Engineer: The target is a HicB family toxin-antitoxin system protein from Rhodococcus.

Target sequence: MSTTYTVSVTRDGEWWMVAVPELDALTQARRLGDVDTAARELVALETGTALDEVSIDVHVELTAGDGDLTARVADLRARRERIEVEEAKVRDDTATFARELAAARVPVRDIATLLGVTFHRVSRLVNT

Starting minibinder: MTKEELRKKLRALILKLNGKGPEDEESKREILDAMLSYPDREEALDIFREVQDDVFEELKAGGDPEVLKKLKSLNKNLFKIADAFKAN

Predicted starting complex, target first:
Amino acid sequence: MSTTYTVSVTRDGEWWMVAVPELDALTQARRLGDVDTAARELVALETGTALDEVSIDVHVELTAGDGDLTARVADLRARRERIEVEEAKVRDDTATFARELAAARVPVRDIATLLGVTFHRVSRLVNT
Amino acid sequence: MTKEELRKKLRALILKLNGKGPEDEESKREILDAMLSYPDREEALDIFREVQDDVFEELKAGGDPEVLKKLKSLNKNLFKIADAFKAN
Repeated sequence: MSTTYTVSVTRDGEWWMVAVPELDALTQARRLGDVDTAARELVALETGTALDEVSIDVHVELTAGDGDLTARVADLRARRERIEVEEAKVRDDTATFARELAAARVPVRDIATLLGVTFHRVSRLVNT
Repeated sequence: MTKEELRKKLRALILKLNGKGPEDEESKREILDAMLSYPDREEALDIFREVQDDVFEELKAGGDPEVLKKLKSLNKNLFKIADAFKAN
């Protein structure tokens, strides 16, 4: 069973600083997308374990100016997720309502006007 | 001193430190002095970290276990030098 190392990531100037406090080890990455790889390589180097056996838990800490950037990022991501969920619900409800209207013999052109979608989309929904 | 002149100077000094070992205080002082002599402190730190990253990757690519052991020590000292620079 491998140990999972905590990785603390902070921004310093143009660089992401990548710390593994449990190993008293530090590295850096230019891009946030490179942090995971840099951290894994650091742990492998410090512990002598194979790279593919390294287990890490990465925490990115964002501090800048007088704002809580971590909270702002979390809020935006949560709002985006809620939008995605709502968009899926509307998509499903639109399909359901289009089929109900077609069963009530409403012409496809009029269904499109009612739901605010294209004629071709309604035609696809009611013929599937 | 230009950005390129600082980069070349820092590279030479970091390689000197690696060759002489982590206890060479003269090399450490020379690196810090070079960074402090550059007018833009934020840019000096960025250049230093670029050179550190480049040298680390070059030495790591060699794969020699003895080189990797020295590399861990070198990297720790370079991060300490960056901390000292920021404190000035």

Analyst: Every structure and every verdict on binding here comes from prediction, not measurement.

Engineer: The first variant swaps the binder's Asn77 to Gln, at a helix 4 position with no lasting target contact. How does it rank?

Analyst: About level with the start, which remains the running best. Gln77 finds no steady partner either, so the longer amide probably changes little.

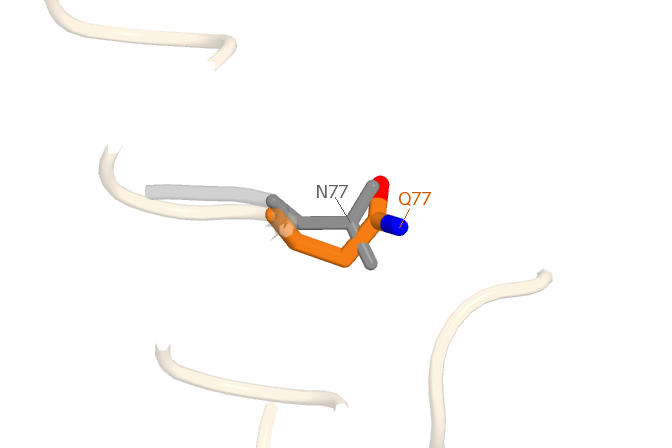
Asn77 to Gln, with the old side chain gray and the new one orange; target residues, otherwise blue, are too distant to appear. These views use one predicted model apiece and draw its polar contacts as dashes; a bond that most other predictions lack is treated as absent in the text.

Engineer: What about Asp46 to Thr with Gly63 to Lys? Asp46, on helix 3, rests against the target's Glu14, hydrogen-bonds to Trp15 and forms a salt bridge with Arg30. Gly63, in a loop, has no regular target contact.

Analyst: The pair ranks far worse. The binder cannot be placed reliably, so no new contacts explain the drop, and either swap could be responsible.

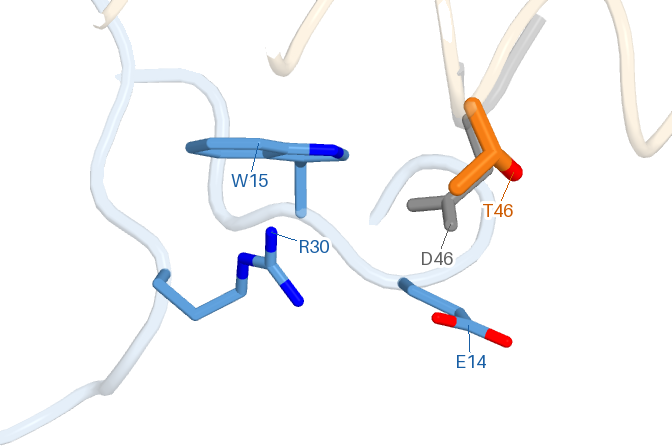
Asp46 to Thr beside the target's Glu14, Trp15 and Arg30.

Engineer: Next is Asp46 to Lys with Glu50 to Ile. Both helix 3 acids pair with the target's Arg30.

Analyst: The calculation disfavors this. Lys46 forms a salt bridge with the target's Glu14, Ile50 only grazes Trp15 and Arg30, and the binder's Arg49 loses a hydrogen bond to the target's Gln28. The new charge pair apparently cannot make up for removing both acids beside Arg30.

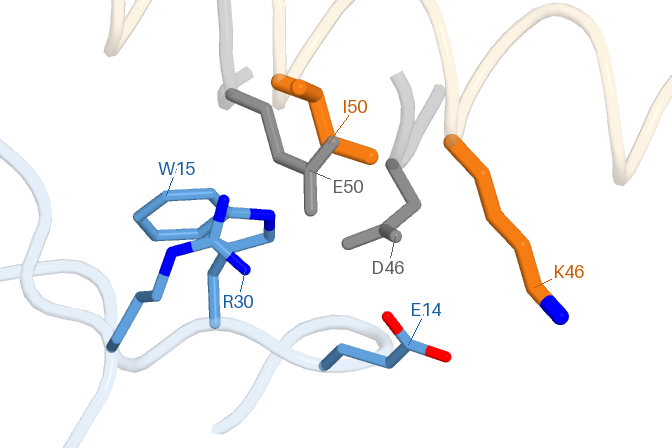
Asp46 to Lys and Glu50 to Ile near the target's Glu14, Trp15 and Arg30.

Engineer: And Arg49 to Pro with Glu50 to Phe? Arg49, on helix 3, forms a salt bridge with the target's Asp12, lies against Trp15, Met17 and Gln28, and hydrogen-bonds to Gln28. Glu50 pairs with the target's Arg30.

Analyst: This variant ranks much lower, and its docking is uncertain. Proline lacks arginine's charge and reach and tends to break helices, a plausible cause, though Phe50 may contribute.

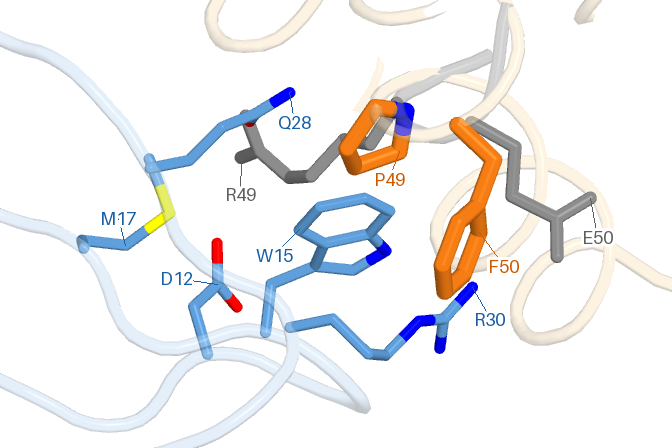
Arg49 to Pro and Glu50 to Phe, overlaid on the earlier pose with the target's Asp12, Trp15, Met17, Gln28 and Arg30.

Engineer: What does Arg49 to Phe do alone, among those same target neighbors?

Analyst: It is expected to reduce affinity sharply, and no dependable complex emerges. A ring offers bulk but can neither pair with Asp12 nor hydrogen-bond to Gln28, which suggests that this site needs arginine's polar end.

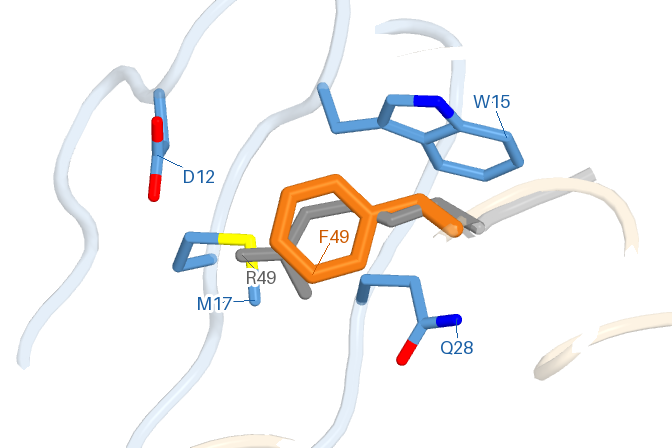
Arg49 to Phe among the target's Asp12, Trp15, Met17 and Gln28.

Engineer: How about Asp46 to Glu, lengthening the acid that meets the target's Glu14, Trp15 and Arg30?

Analyst: The ranking hardly moves, so Asp46 stays. Glu46 keeps the Trp15 hydrogen bond and lies against the like-charged Glu14. The Arg30 salt bridge goes, as does a hydrogen bond from the binder's Arg49 to the target's Gln28, so neither seems essential here.

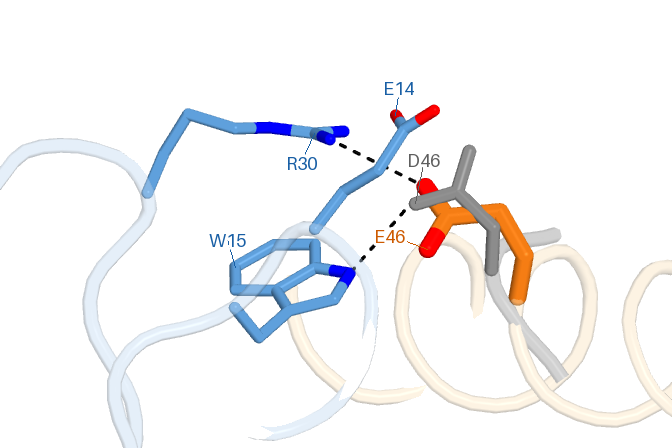
Asp46 to Glu with the target's Glu14, Trp15 and Arg30.

Engineer: Leu45, on the binder's helix 3, only brushes the target's Asp12. What follows from Leu45 to Asn?

Analyst: It is computed to be strongly unfavorable, with no trustworthy bound arrangement. So faint a contact doesn't explain that. Leucine may support the binder's own fold, which polar asparagine, a poor helix former, could unsettle.

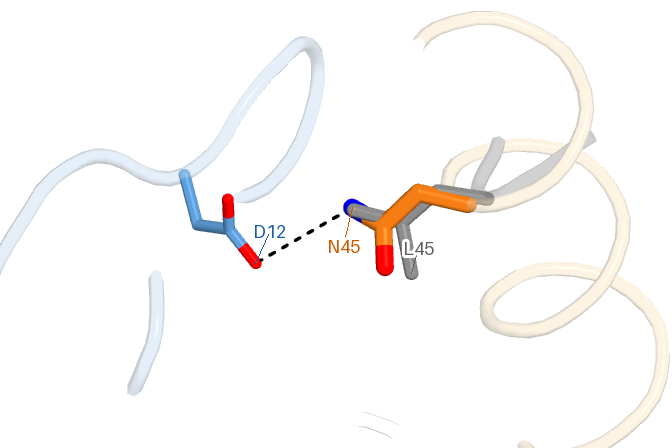
Leu45 to Asn next to the target's Asp12.

Engineer: Then comes Asp53 to Thr. This helix 3 aspartate leans on the target's Trp15.

Analyst: That ranks better and becomes the running best. Thr53 still lies against Trp15 and adds a hydrogen bond to the target's Gln28, as does the binder's Gln52. Threonine probably suits these strand residues because it offers both a methyl group for packing and a hydroxyl for bonding, without a charge.

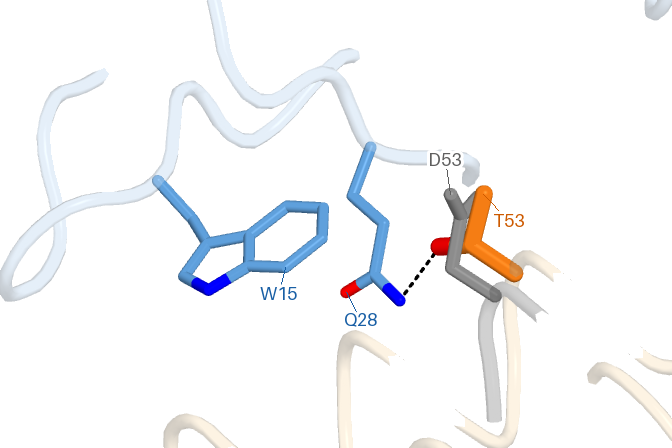
Asp53 to Thr beside the target's Trp15 and Gln28.

Engineer: With Thr53 carried forward, what of Tyr38 to Phe and Glu57 to Tyr? Tyr38 is a loop residue without a steady target partner, while Glu57, on helix 3, sits near the target's Glu41.

Analyst: The calculation favors the pair, and both enter the running best. Phe38 remains unengaged, and Tyr57 lightly meets the target's Thr27, Ala38 and Glu41. Relief of repulsion between the acids is plausible, but neither swap is isolated.

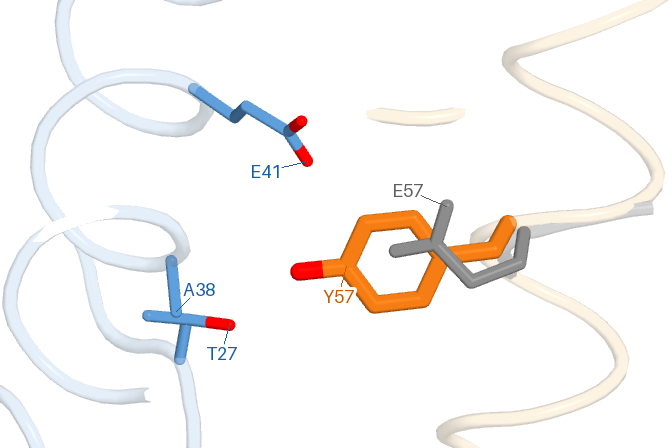
Glu57 to Tyr near the target's Thr27, Ala38 and Glu41.

Engineer: Now Arg49 to Ser with Asn75 to Tyr. Arg49 reaches the target's Asp12, Trp15, Met17 and Gln28, and Asn75, on helix 4, hydrogen-bonds to the backbone of the target's Leu26.

Analyst: They rank far below the running best, leaving the binder's placement unresolved. Serine is probably too short to replace arginine, and tyrosine may not fit where the small amide meets the backbone.

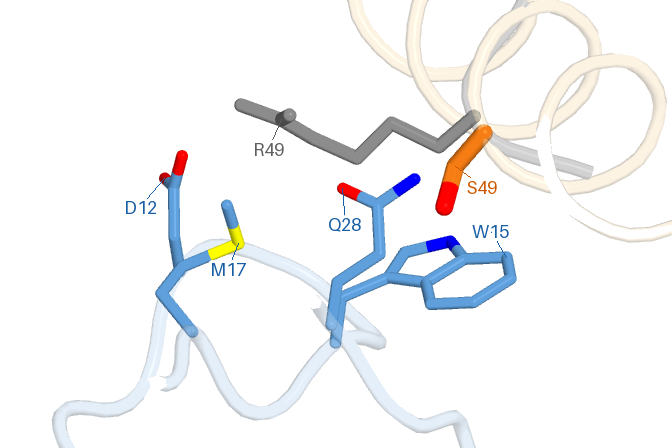
Arg49 to Ser, superimposed on the earlier pose with the target's Asp12, Trp15, Met17 and Gln28.

Engineer: Suppose Arg49 to Ser comes with Lys76 to Gly instead. Lys76, on helix 4, skims the target's Asp24 and Glu46.

Analyst: That is heavily disfavored too, with no convincing complex. Glycine could loosen the helix, but every variant lacking Arg49 falls steeply, making its loss the likelier cause.

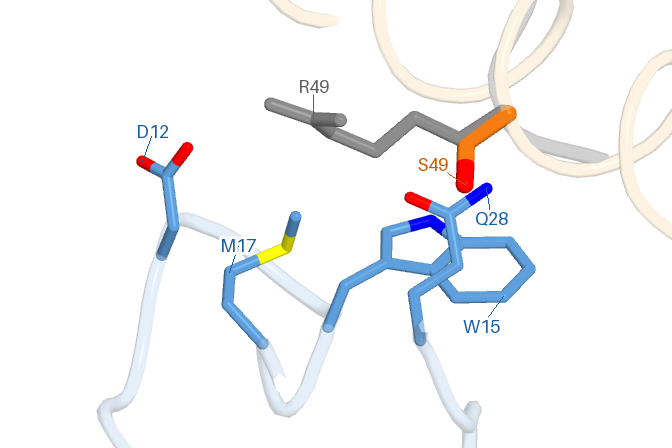
Arg49 to Ser in this variant, laid onto the earlier pose by the target's Asp12, Trp15, Met17 and Gln28.

Engineer: In the running best, Asp46 bonds to the target's Trp15 and pairs with Arg30. What about Asp46 to Asn?

Analyst: It ranks about the same and isn't kept. Asn46 holds the Trp15 hydrogen bond and touches the target's Glu14, while the salt bridge disappears and the binder's Thr53 stops packing against Trp15. As with glutamate, accepting the hydrogen bond seems to matter more than pairing with Arg30.

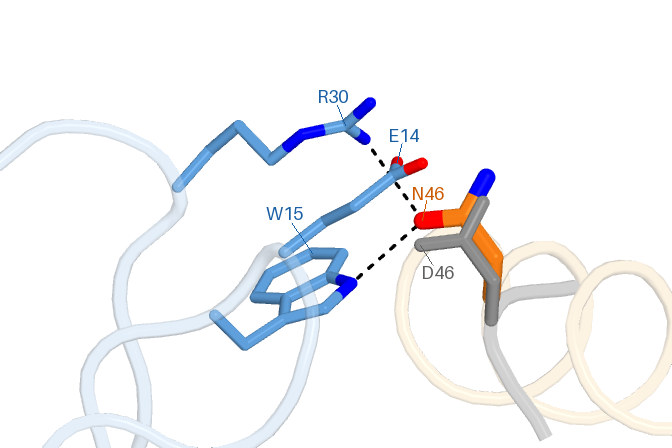
Asp46 to Asn facing the target's Glu14, Trp15 and Arg30.

Engineer: And Asp46 to Leu with Glu50 to Asp? Both current residues contact the target's Trp15 and form salt bridges with Arg30.

Analyst: A large reduction in affinity is expected. Leu46 rests on the target's Glu14 without bonding to Trp15, and the shorter Asp50 scarcely reaches Trp15 or Arg30. Position 50 may need length as well as charge, although the effects can't be separated.

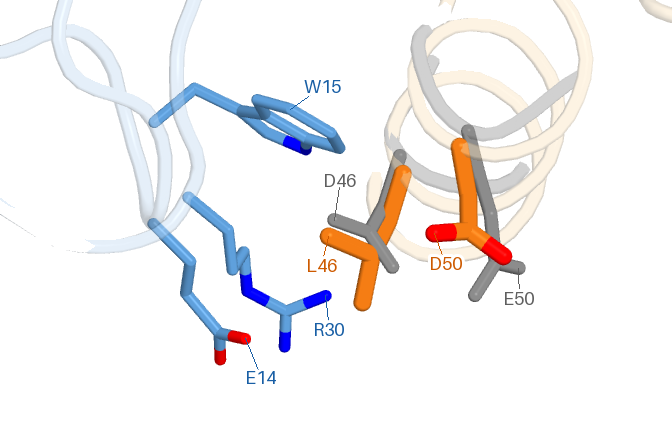
Asp46 to Leu and Glu50 to Asp by the target's Glu14, Trp15 and Arg30.

Engineer: Glu25 to Lys reverses a charge on the binder's helix 2, where nothing consistently touches the target. Does it matter?

Analyst: The rank is essentially unchanged, and Glu25 stays. Lysine also lacks a target partner, so the charge is probably too remote to count.

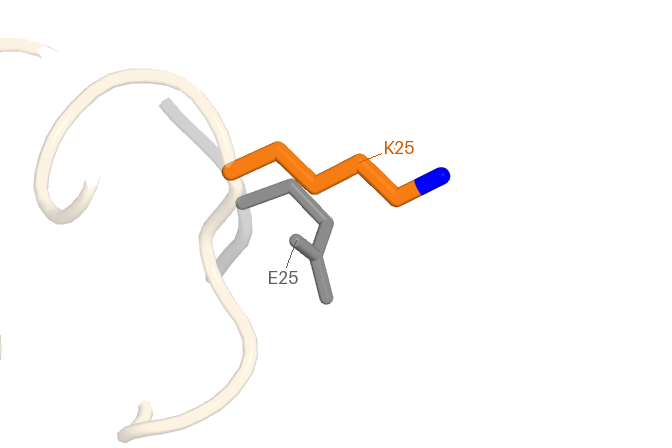
Glu25 to Lys, with no target residue near enough to draw.

Engineer: How do Thr53 to Ser and Leu68 to Lys fare? Thr53 engages the target's Trp15 and Gln28, and Leu68, on helix 4, sits against the target's Leu45.

Analyst: They rank lower. Ser53 retains the Trp15 contact but loses the Gln28 hydrogen bond. Lys68 still meets Leu45, and the binder's Tyr57 gains a hydrogen bond to the target's Glu41. The cost may come from serine's less constrained hydroxyl, from placing a charge by a hydrophobic residue, or both.

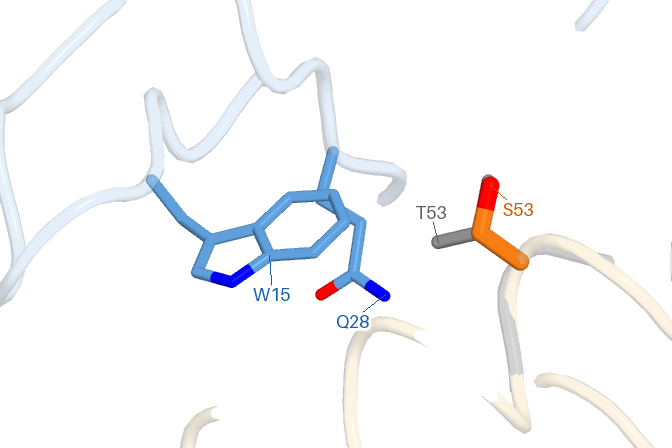
Thr53 to Ser with the target's Trp15 and Gln28.

Engineer: Next, Glu50 to Phe with Tyr57 to Asn. Glu50 contacts the target's Trp15 and Arg30, while Tyr57 grazes the target's Thr27, Ala38 and Glu41.

Analyst: The combination is computed to be unfavorable. Phe50 lies against Trp15 and Arg30 without a salt bridge, and Asn57 has no steady contact. The binder also loses Thr53's packing against Trp15 and Asn75's bond to the target's Leu26 backbone. Aromatic packing seems a poor substitute for the charge pair, though Asn57 may share the blame.

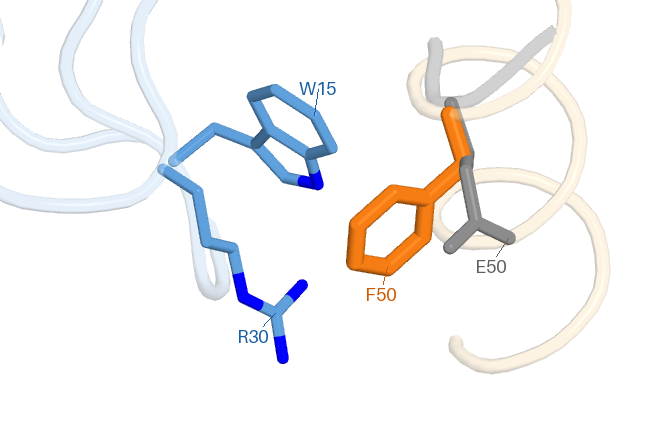
Glu50 to Phe alongside the target's Trp15 and Arg30.

Engineer: What about Asp46 to Trp with Lys60 to Val? Asp46 bonds to the target's Trp15 and Arg30, and Lys60, on helix 3, now only just reaches the target's Glu41.

Analyst: This ranks worse. Trp46 hydrogen-bonds to the target's Glu14 and spreads over Glu14, Trp15 and Arg30, while Val60 has no lasting partner. The binder's Lys72 leaves the target's Leu45 for Glu46 and the Leu23 backbone, and the binder's Tyr57 bonds to Glu41. These gains apparently don't offset losing aspartate's polar bonds and the packing of Thr53 and Lys72, but neither swap is tested alone.

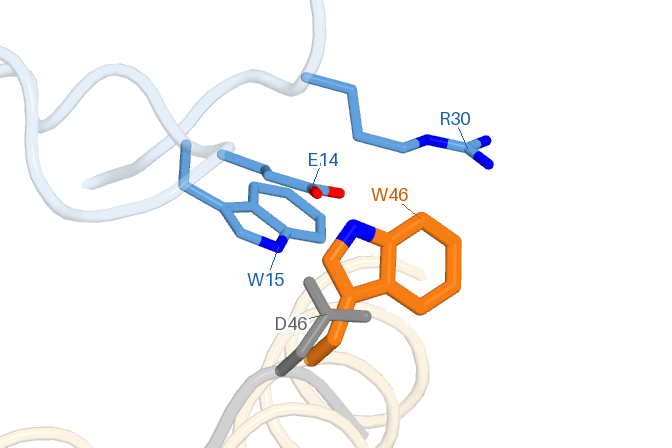
Asp46 to Trp among the target's Glu14, Trp15 and Arg30.

Engineer: Gly19, on helix 1, has no stable target contact. What if Gly19 to Glu accompanies Asp46 to Asn, beside the target's Trp15 and Arg30?

Analyst: The calculation shows no real preference, so neither is kept. Glu19 is unengaged, Asn46 preserves the Trp15 hydrogen bond, and the binder's Thr53 again slips off that ring. This fits asparagine being an adequate stand-in.

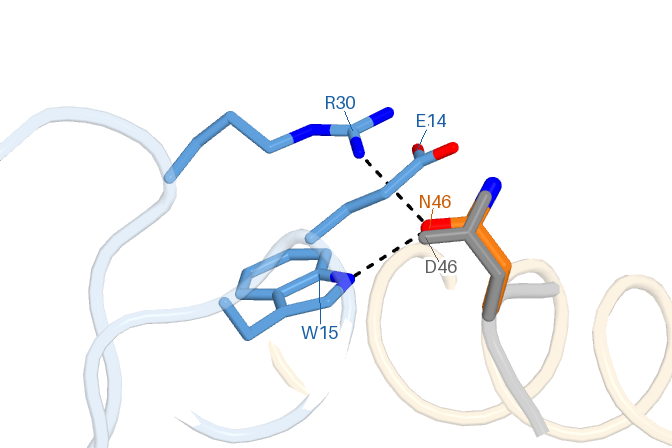
Asp46 to Asn near the target's Glu14, Trp15 and Arg30.

Engineer: And Tyr57 to Glu with Lys60 to Phe? Both current residues brush the target's Glu41, and the tyrosine also skims Thr27 and Ala38.

Analyst: Together they are expected to enhance affinity, and they join the running best. Phe60 nestles against Glu41, Ala44, Leu45 and Leu51 on the target's helical surface. Glu57 puts a like charge back near Glu41, and the binder's Asp46 now sits close to the target's acidic Glu14. Covering the hydrophobic patch plausibly outweighs those repulsions, although Phe60 is never isolated.

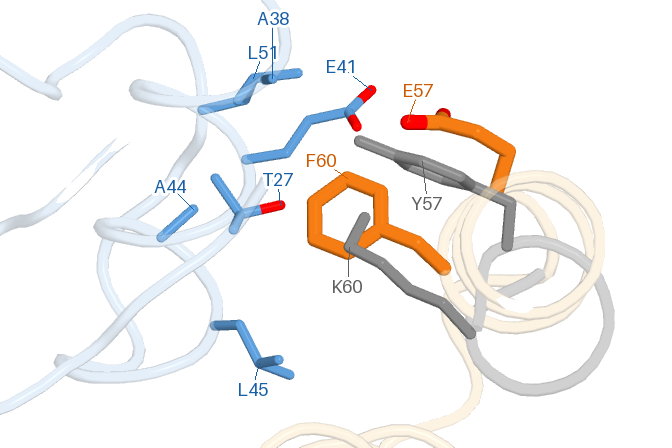
Lys60 to Phe and Tyr57 to Glu with the target's Thr27, Ala38, Glu41, Ala44, Leu45 and Leu51.

Engineer: Which design is best overall?

Analyst: That last variant, which ranks far better than the start and has a confidently predicted interface. It carries Tyr38 to Phe, Asp53 to Thr and Lys60 to Phe, with position 57 back at glutamate.

Final sequence: MTKEELRKKLRALILKLNGKGPEDEESKREILDAMLSFPDREEALDIFREVQTDVFEELFAGGDPEVLKKLKSLNKNLFKIADAFKAN

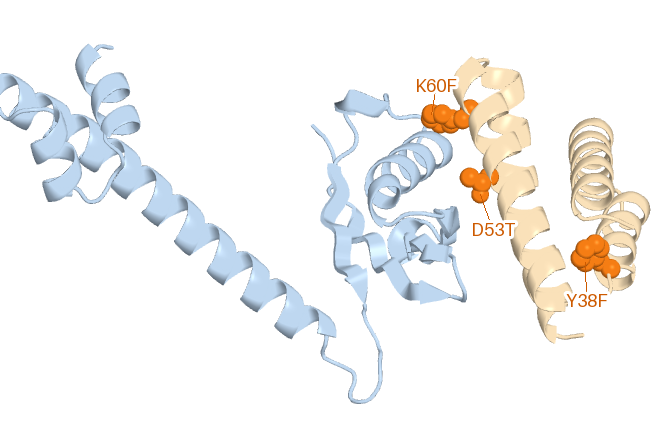
The whole final complex, with the target pale blue, the binder pale orange and side chains that differ from the start as orange spheres.

Engineer: So what does this target want from a binder?

Analyst: The predictions favor an interface carried by helices 3 and 4, with arginine at 49 reaching the target's Asp12, Trp15, Met17 and Gln28. Around it, they favor a hydrogen-bond acceptor at 46 for the target's Trp15, whether Asp, Asn or Glu, a glutamate at 50 for Arg30, and threonine at 53 for Trp15 and Gln28.

The target's helical patch around Leu45 appears to suit hydrophobic side chains, supplied by the binder's Phe56, Phe60, Leu68 and Leu71. On helix 4, the model also has Phe79 covering the target's Met17 and Leu26 through Gln28, and Asn75 bonding to the Leu26 backbone. Lys72 lies against the target's Leu45 and Glu46, while Lys76 and Lys86 pair with its Glu46 and Asp12. None of these binder residues is tested by a single swap.

The calculation most clearly disfavors replacing the binder's Arg49 or turning its Leu45 into asparagine. Variants with hydrophobic residues at 46 or 50 also rank lower, though always with a second swap. The changes at 19, 25 and 77, which make no steady target contact, appear to matter little.